# Substitutions in a minibinder against a Mycetohabitans AMP-binding enzyme

The target is an AMP-binding enzyme from Mycetohabitans, possibly a single domain of it.

Target sequence: MDEIESCLATHPELTACAVVSSGSDGNTTITAFVVARDAPICPTDLSRFCYHRLARYMVPDQFRYLPDLPRTSTGKTHYQLLERQCDAKPD

Starting binder sequence: SSSISEFDVFNVVWGGIREIERKEGKDLDEILEELRSEKNRKKFIDKQMEKFKKLPEYERKIARRLARKHILEFIEQ

A model of the two together, with the target as the first chain:
């Protein structure tokens, strides 16, 4: 996950990101939560950015946009909350 | 119940492309080249739109339009 977040951190239109995985052994889904700097983000640009910079198994399967990342009481990114959002959304 | 978002449609389209990559061993460029064909693109979109089959018709029409937009943007980039 650090490799994916490091890659996304180099994107000029993002101010923050957090990457989580969800699902079981055979069905792991990688979700990137991203915060845009100011302008609307083209999601095809994000997927291409990752696709050309990461090993295929690390490329996020989903991108979700947030106005800001949730924080814990100590000010750190709230990864457990983000993971629950992914786990609680079956279709 | 809820309005369809551009990003929900994108994630379904992208997920479908990734599934083809995994199951057929094609890379992104190969898949996008096939999707240049309107026939292939329509078939792909029809399959992805099954994820929205419980939505109202007007939202399904919007989702289809957005899916086409995302695919064409991939092709042009």
């Amino acid at each position: 996950m650090d490799e994916i977040e490091s890659c996304l951190a180099t994107h000029p239109e993002l101010t923050a990101c957090a990457v989580v995985s969800s699902g079981s052994d055979g069905n792991t889904t990688i979700t990137a939560f991203v915060v845009a700097r100011d302008a609307p983000i083209c999601p095809t640009d994000l997927s291409r950015f990752c696709y050309h910079r990461l090993a295929r198994y690390m490329v996020p399967d989903q991108f979700r946009y947030l106005p800001d990342l949730p924080r814990t009481s100590t000010g750190k990114t709230h990864y457990q909350l983000l993971e629950r959002q992914c786990d609680a959304k079956p279709d | 119940s809820s309005s369809i978002s551009e990003f929900d449609v994108f994630n379904v389209v992208w997920g479908g492309i990734r599934e083809i990559e995994r199951k057929e061993g094609k890379d992104l460029d190969e898949i996008l080249e096939e999707l240049r064909s309107e026939k292939n693109r329509k078939k792909f979109i029809d399959k992805q739109m099954e994820k929205f089959k419980k939505l109202p018709e007007y939202e399904r029409k919007i989702a289809r339009r957005l899916a086409r937009k995302h695919i064409l943007e991939f092709i042009e980039q």

All structures and binding effects described here are computed, not measured.

## F10Q + R22K + L28S

The candidate with F10Q + R22K + L28S should bind far less avidly than the starting design, which remains the incumbent. In that design, F10 on helix 1 rests against target P43 and T44, R22 pairs with target D61, and L28 on helix 2 lies against target Y51. The candidate has no reliable modelled pose. Replacing two hydrophobic side chains with polar ones may be responsible.

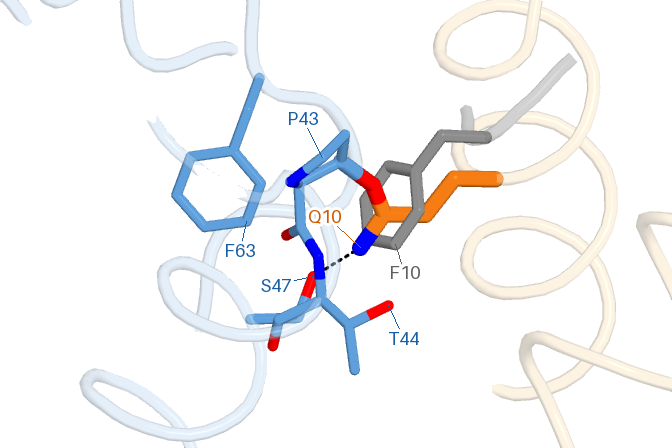
F10Q near target P43, T44, S47 and F63, with the old side chain gray, the new one orange and target residues blue. These views use one predicted model apiece and draw its polar contacts as dashes; the description keeps to bonds found in a majority of the models.

## F10I + N11Y + L28T

The predicted effect of F10I + N11Y + L28T on binding is strongly unfavorable, and the incumbent stands. Binder N11 ordinarily touches target Q62 and hydrogen-bonds to the backbone of target F63, a short polar link that a bulky tyrosine is unlikely to reproduce. Positions 10 and 28 also receive smaller, branched side chains. No dependable pose emerges to separate these effects.

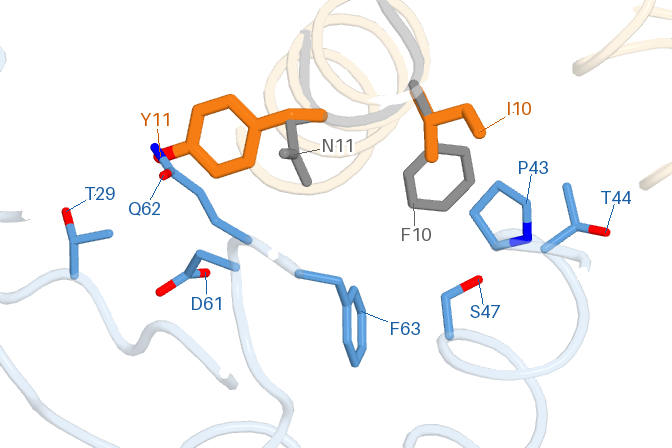
N11Y and F10I, laid onto the earlier design's pose, near target P43, T44, Q62 and F63.

## K39E + F74L + Q77N

With K39E + F74L + Q77N, the modelled complex stays about as stable as before, so the incumbent is kept. Position 39 on helix 3 lies outside the interface. On helix 4, L74 keeps a backbone hydrogen bond to target R48 but gives up the phenylalanine's packing against target T44, S47 and R48. Terminal N77 stays against target R48 and trades a hydrogen bond to target T44 for a backbone bond to R48. New contacts from binder F10 and E73 may compensate for the losses.

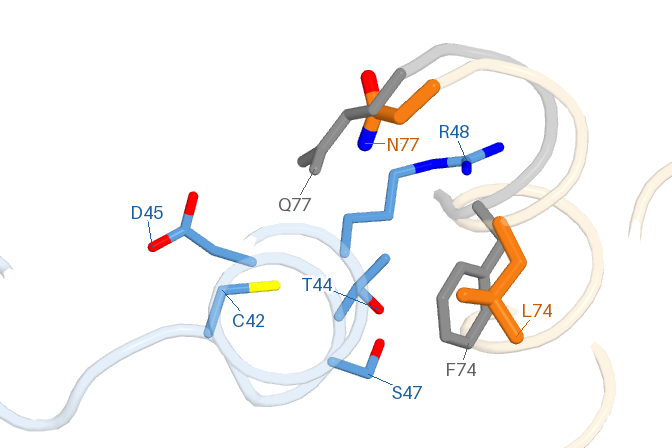
F74L and Q77N beside target T44, D45, S47 and R48.

## F7E + E21D + F74W

In silico, F7E + E21D + F74W should raise affinity, and this candidate becomes the incumbent. On helix 1, F7 lies against target P43 and Y65, whereas E7 forms a salt bridge with target R64 and a hydrogen bond to the backbone of target Y65. The shorter D21 preserves the glutamate's hydrogen bond to target Y51 and salt bridge with target R56. W74 has less packing than the phenylalanine but stays against target T44 and adds a hydrogen bond to target S47. The new polar links plausibly help, although no substitution can be credited alone.

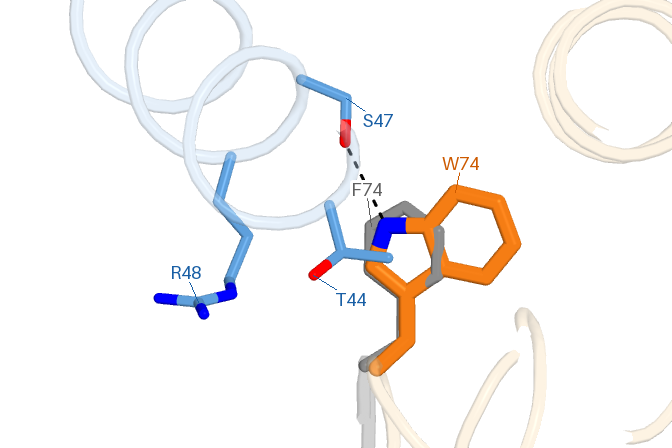
F74W beside target T44, S47 and R48.

## E7K + R22Q + L28G

Adding E7K + R22Q + L28G should make binding much weaker, and none is retained. No convincing pose is found. Lysine puts a positive charge where E7 pairs with target R64, glutamine removes the charge that pairs with target D61, and glycine leaves no side chain to cover target Y51. Any of these could contribute.

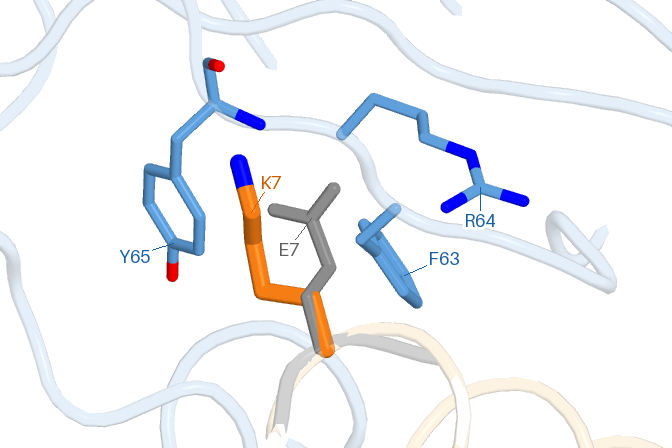
E7K, laid onto the earlier design's pose, near target F63, R64 and Y65.

## D8G + G15S + D21R

With D8G + G15S + D21R, predicted affinity falls sharply, leaving the incumbent in place. All three sit on helix 1, where D8 pairs with target R64, G15 grazes target D61, and D21 pairs with target R56. The candidate cannot be placed reliably. Removing one acid and reversing the charge of another, both opposite arginines, is a likely cause.

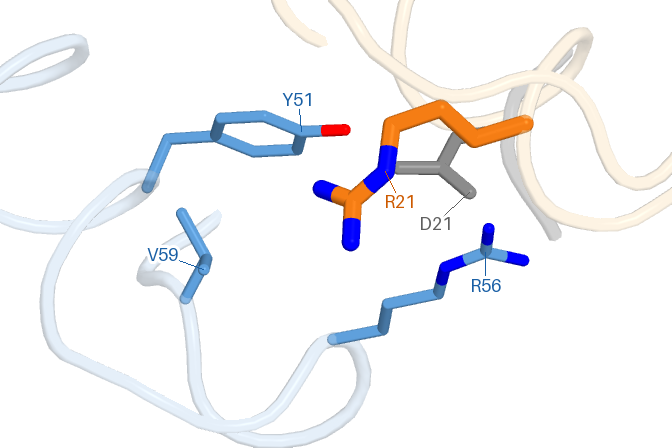
D21R near target Y51, R56 and V59.

## Q48N + F52Y + I75L

The binder with Q48N + F52Y + I75L should bind more avidly than the incumbent, which it replaces. None of these positions, on helices 3 and 4, has a persistent contact with the target before or after. Elsewhere, binder D21 and D27 settle against target Y51, while binder R18 loses its salt bridge with target D61. A small adjustment of the binder's fold is possible, but the contacts do not establish the cause.

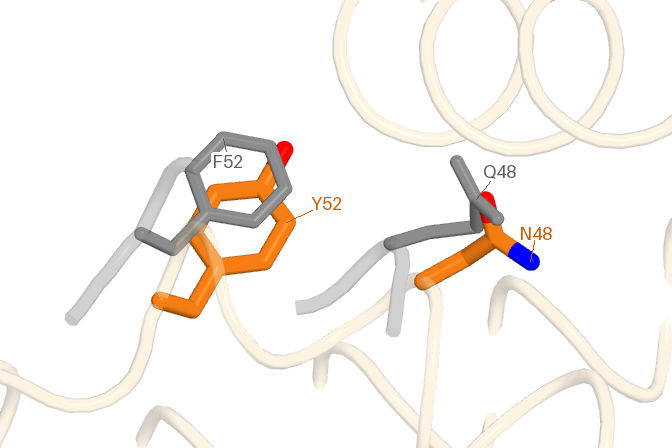
F52Y and Q48N, with no target residue close enough to be drawn.

## E7R + D8S + N11L

The computed effect of E7R + D8S + N11L on binding is heavily unfavorable, so the incumbent stays. These substitutions remove both acids facing target R64, one of which, D8, also pairs with target K89. Leucine also lacks the amide with which N11 bonds to the backbone of target F63. No trustworthy pose results, consistent with a need for polar complementarity along this target strand.

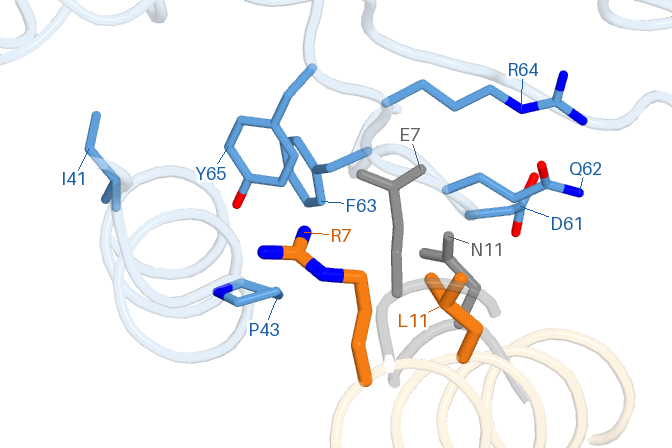
E7R and N11L near target Q62, F63, R64 and Y65.

## F10L

Owing to F10L, the modelled complex weakens greatly, and the incumbent keeps F10. The phenylalanine spans target P43 and T44, while leucine reaches only P43. Binder W14 and D27 also lose contact with target Y51, and binder E73 no longer packs against target T44. Binder R18 regains its salt bridge with target D61, evidently without making up the loss. Hydrophobicity alone seems insufficient here: the broad ring probably helps seat the binder.

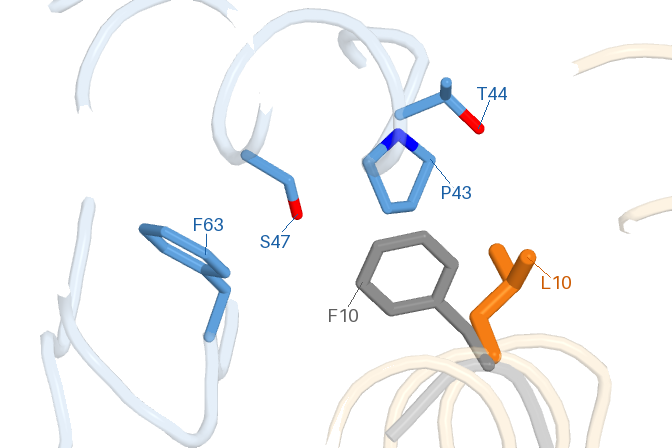
F10L beside target P43, T44, S47 and F63.

## L28Q

In silico, L28Q should lower affinity substantially, and it is not carried forward. Q28 still touches target Y51 but loses the backbone hydrogen bond that L28 makes to it. Binder W14 and D21 lose their contacts with that tyrosine too. The nonpolar leucine apparently holds Y51 in an arrangement that suits several binder residues, which also fits the earlier candidates with serine, threonine or glycine here.

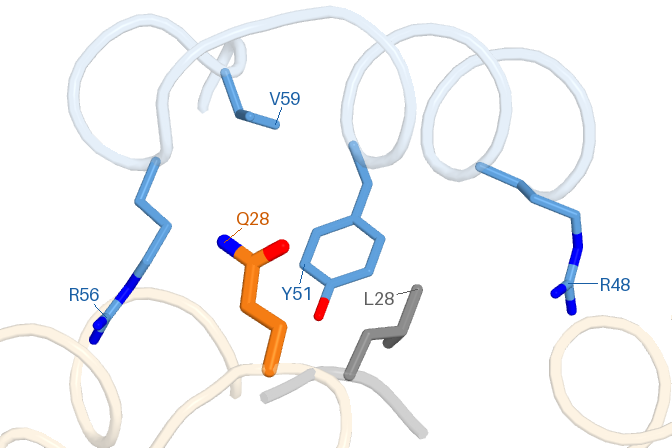
L28Q near target R48, Y51, R56 and V59.

## Q77W

Adding Q77W should make binding weaker, so the incumbent retains Q77. Both side chains lie against target R48. Farther away, binder G25 and K26 gain backbone hydrogen bonds to target R56, but binder W14 and D21 lose hold of target Y51. The bulky terminal ring may shift the binder without adding a useful contact of its own.

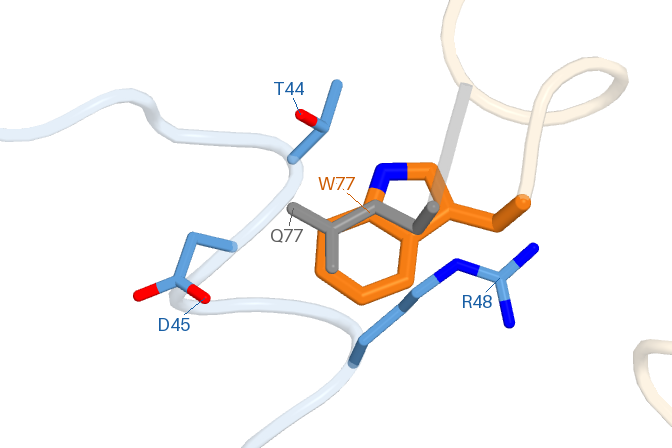
Q77W beside target T44, D45 and R48.

## D21Q

With D21Q, predicted affinity falls, and D21 is kept. Glutamine still hydrogen-bonds to target Y51 and touches target R56, but being neutral it cannot form the salt bridge. Binder W14 and D27 also lose packing against target Y51, though D27 and R18 gain polar contacts. The result suggests that position 21 needs a negative charge as well as hydrogen bonding.

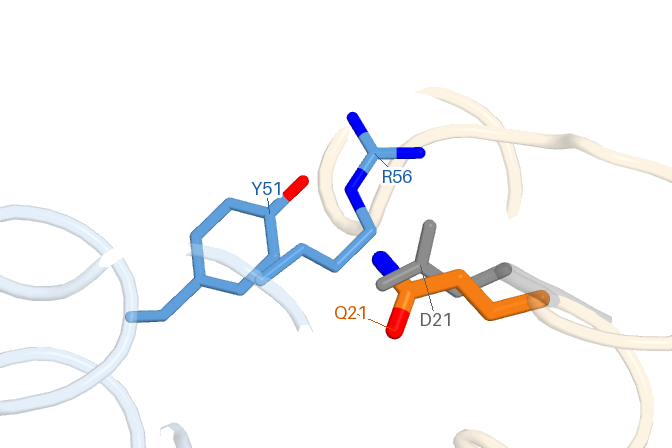
D21Q beside target Y51 and R56.

## R18Y + D21F + R22M

The binder with R18Y + D21F + R22M should bind far less avidly than the incumbent and is set aside. Binder R18 normally hydrogen-bonds to the backbone of target R56 and lies against target V59, while D21 and R22 pair with target R56 and D61, respectively. The candidate yields no reliable pose, probably because large uncharged side chains cannot replace this network on helix 1.

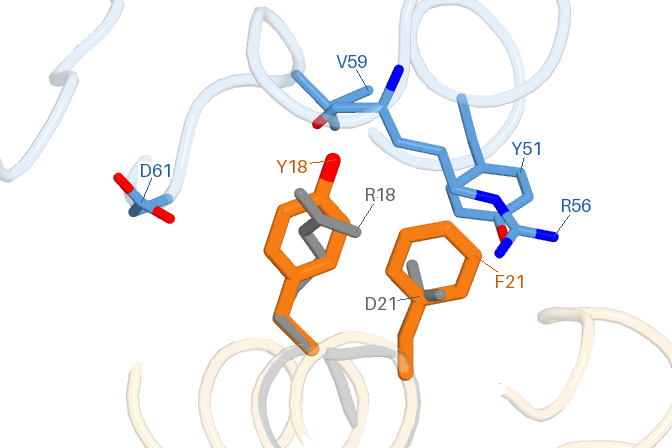
R18Y and D21F, laid onto the earlier design's pose, near target Y51, R56, V59 and D61.

## E7M + R22K + L28H

The predicted effect of E7M + R22K + L28H on binding is strongly unfavorable, and the incumbent is unchanged. M7 nestles against target P43, F63 and Y65 but gives up the salt bridge with target R64, as does neighboring binder D8. K22 preserves the pairing with target D61. H28 touches target Y51 without the backbone hydrogen bond, and binder W14 loses packing against target Y51 and F63. Positions 7 and 28 are therefore the likelier sources of the loss.

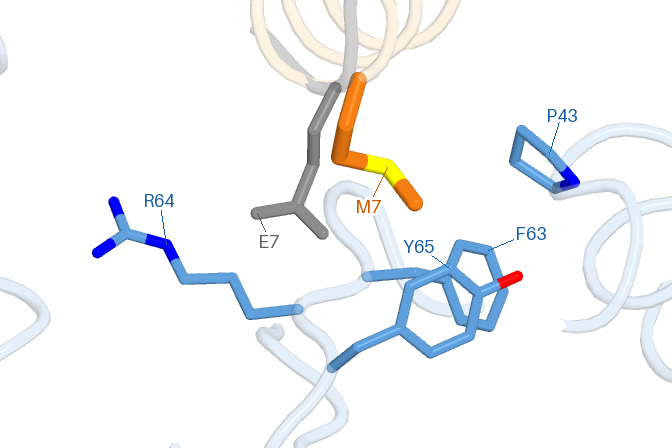
E7M beside target P43, F63, R64 and Y65.

## H70F

Owing to H70F, the modelled complex strengthens, and this candidate becomes the incumbent. On helix 4, H70 only brushes target T44, whereas F70 packs against both target P43 and T44, the patch that binder F10 also covers. Binder E73 gains a hydrogen bond to target T44, and binder W74 gains one to its backbone. The less polar ring probably suits the proline and the threonine methyl group, helping helix 4 to settle.

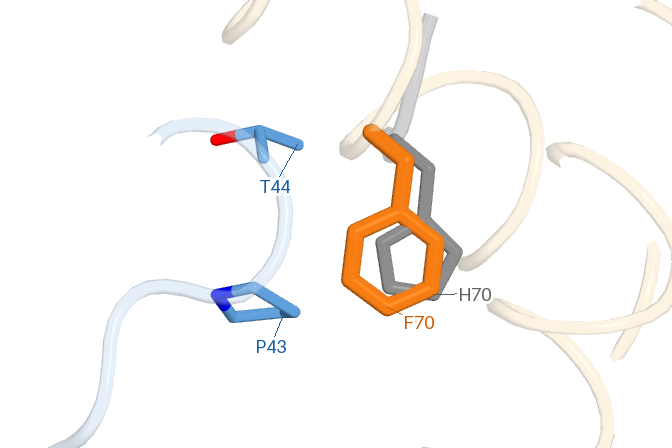
H70F beside target P43 and T44.

## F10L + F70M + E73K

In silico, F10L + F70M + E73K should lower affinity sharply, so the incumbent stands. Each phenylalanine spans target P43 and T44, but L10 touches only P43 and M70 only T44. K73 contacts target C42 and T44 without the glutamate's hydrogen bond to T44. Because F10L alone already causes a large predicted loss, the cost of the other two is uncertain.

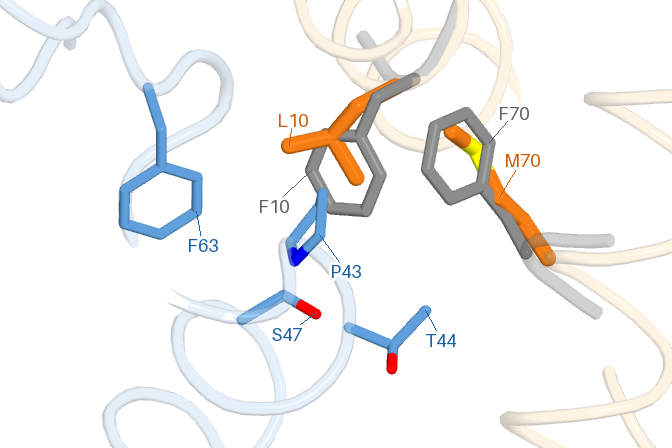
F10L and F70M near target P43, T44, S47 and F63.

## E76A

Adding E76A should make little difference to binding, and it is not adopted. Neither side chain at this helix 4 position has a lasting contact with the target, so the charge appears dispensable.

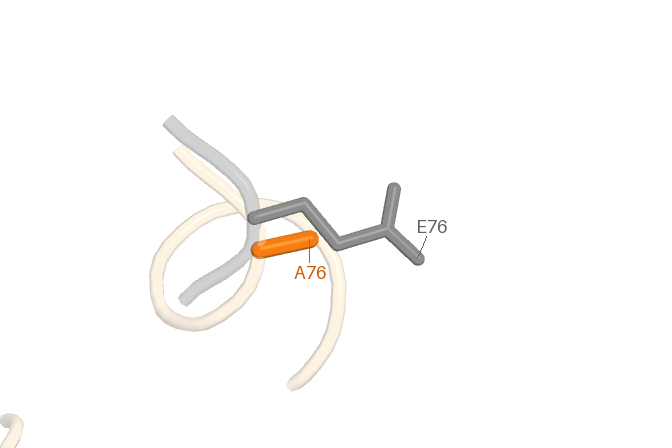
E76A, with no target residue close enough to be drawn.

## K61E

With K61E, predicted affinity stays about where it was, and the incumbent is kept. This helix 4 position lies away from the target, which probably explains why charge reversal is tolerated. The only contact change is added packing of binder D21 against target R56.

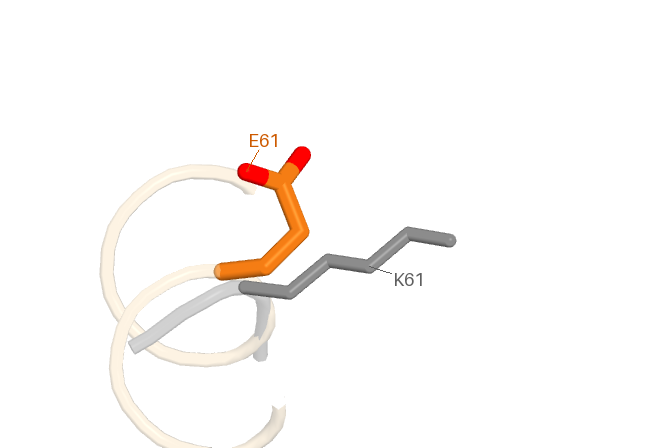
K61E, with no target residue close enough to be drawn.

## D21E + K26Y + L28K

The binder with D21E + K26Y + L28K should bind far less avidly than the incumbent and is not adopted. E21 preserves the aspartate's links to target Y51 and R56, both of which loop residue K26 skims and Y26 leaves. K28 keeps the leucine's contacts with target Y51 but not with target R48, and binder D29 loses its salt bridge to R48. A positive charge near that arginine may be responsible, though its effect is not isolated.

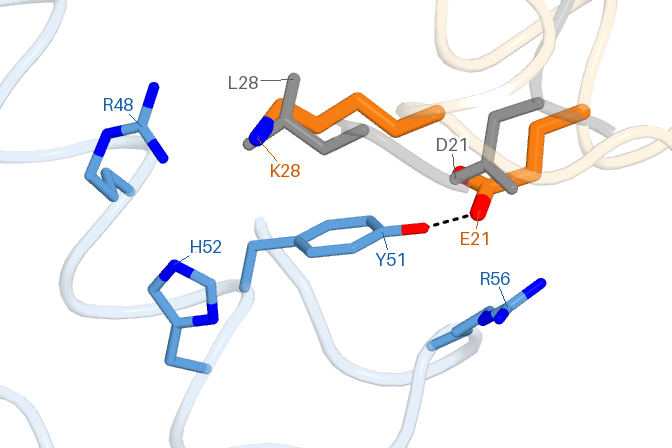
D21E and L28K near target R48, Y51, H52 and R56.

## Final design and target preferences

The best design carries F7E + E21D + F74W, Q48N + F52Y + I75L, and H70F. It is predicted to bind far better than the starting design, with a confidently modelled interface.

Final binder sequence: SSSISEEDVFNVVWGGIREIDRKEGKDLDEILEELRSEKNRKKFIDKNMEKYKKLPEYERKIARRLARKFILEWLEQ

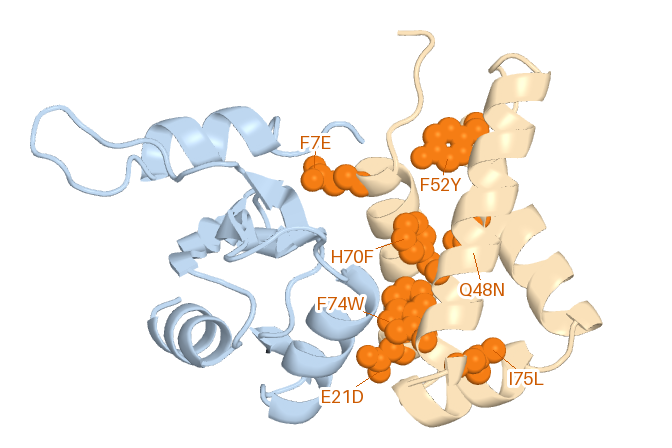
The final complex, with the target pale blue, the binder pale orange and side chains that differ from the start as orange spheres.

The predictions favor phenylalanines at binder positions 10 and 70 over target P43 and T44, leucine at 28 against target Y51, and an acid at 21 facing target Y51 and R56. These preferences have support from single substitutions.

Less directly, they favor acids at binder positions 7 and 8 opposite target R64, a small amide at 11 for the backbone of target F63, arginine at 18, and a positive charge at 22 for target D61. Binder W14, never varied, spans target S47, Y51, D61 and F63. Binder D29, E73, W74 and Q77 complete the interface around target T44, S47 and R48.

The predictions argue against smaller side chains at binder position 10, polar or very small ones at 28, a bulky ring at 77, and neutral or positive replacements for the acids facing the target's arginines. Binder positions 61 and 76 appear tolerant of change.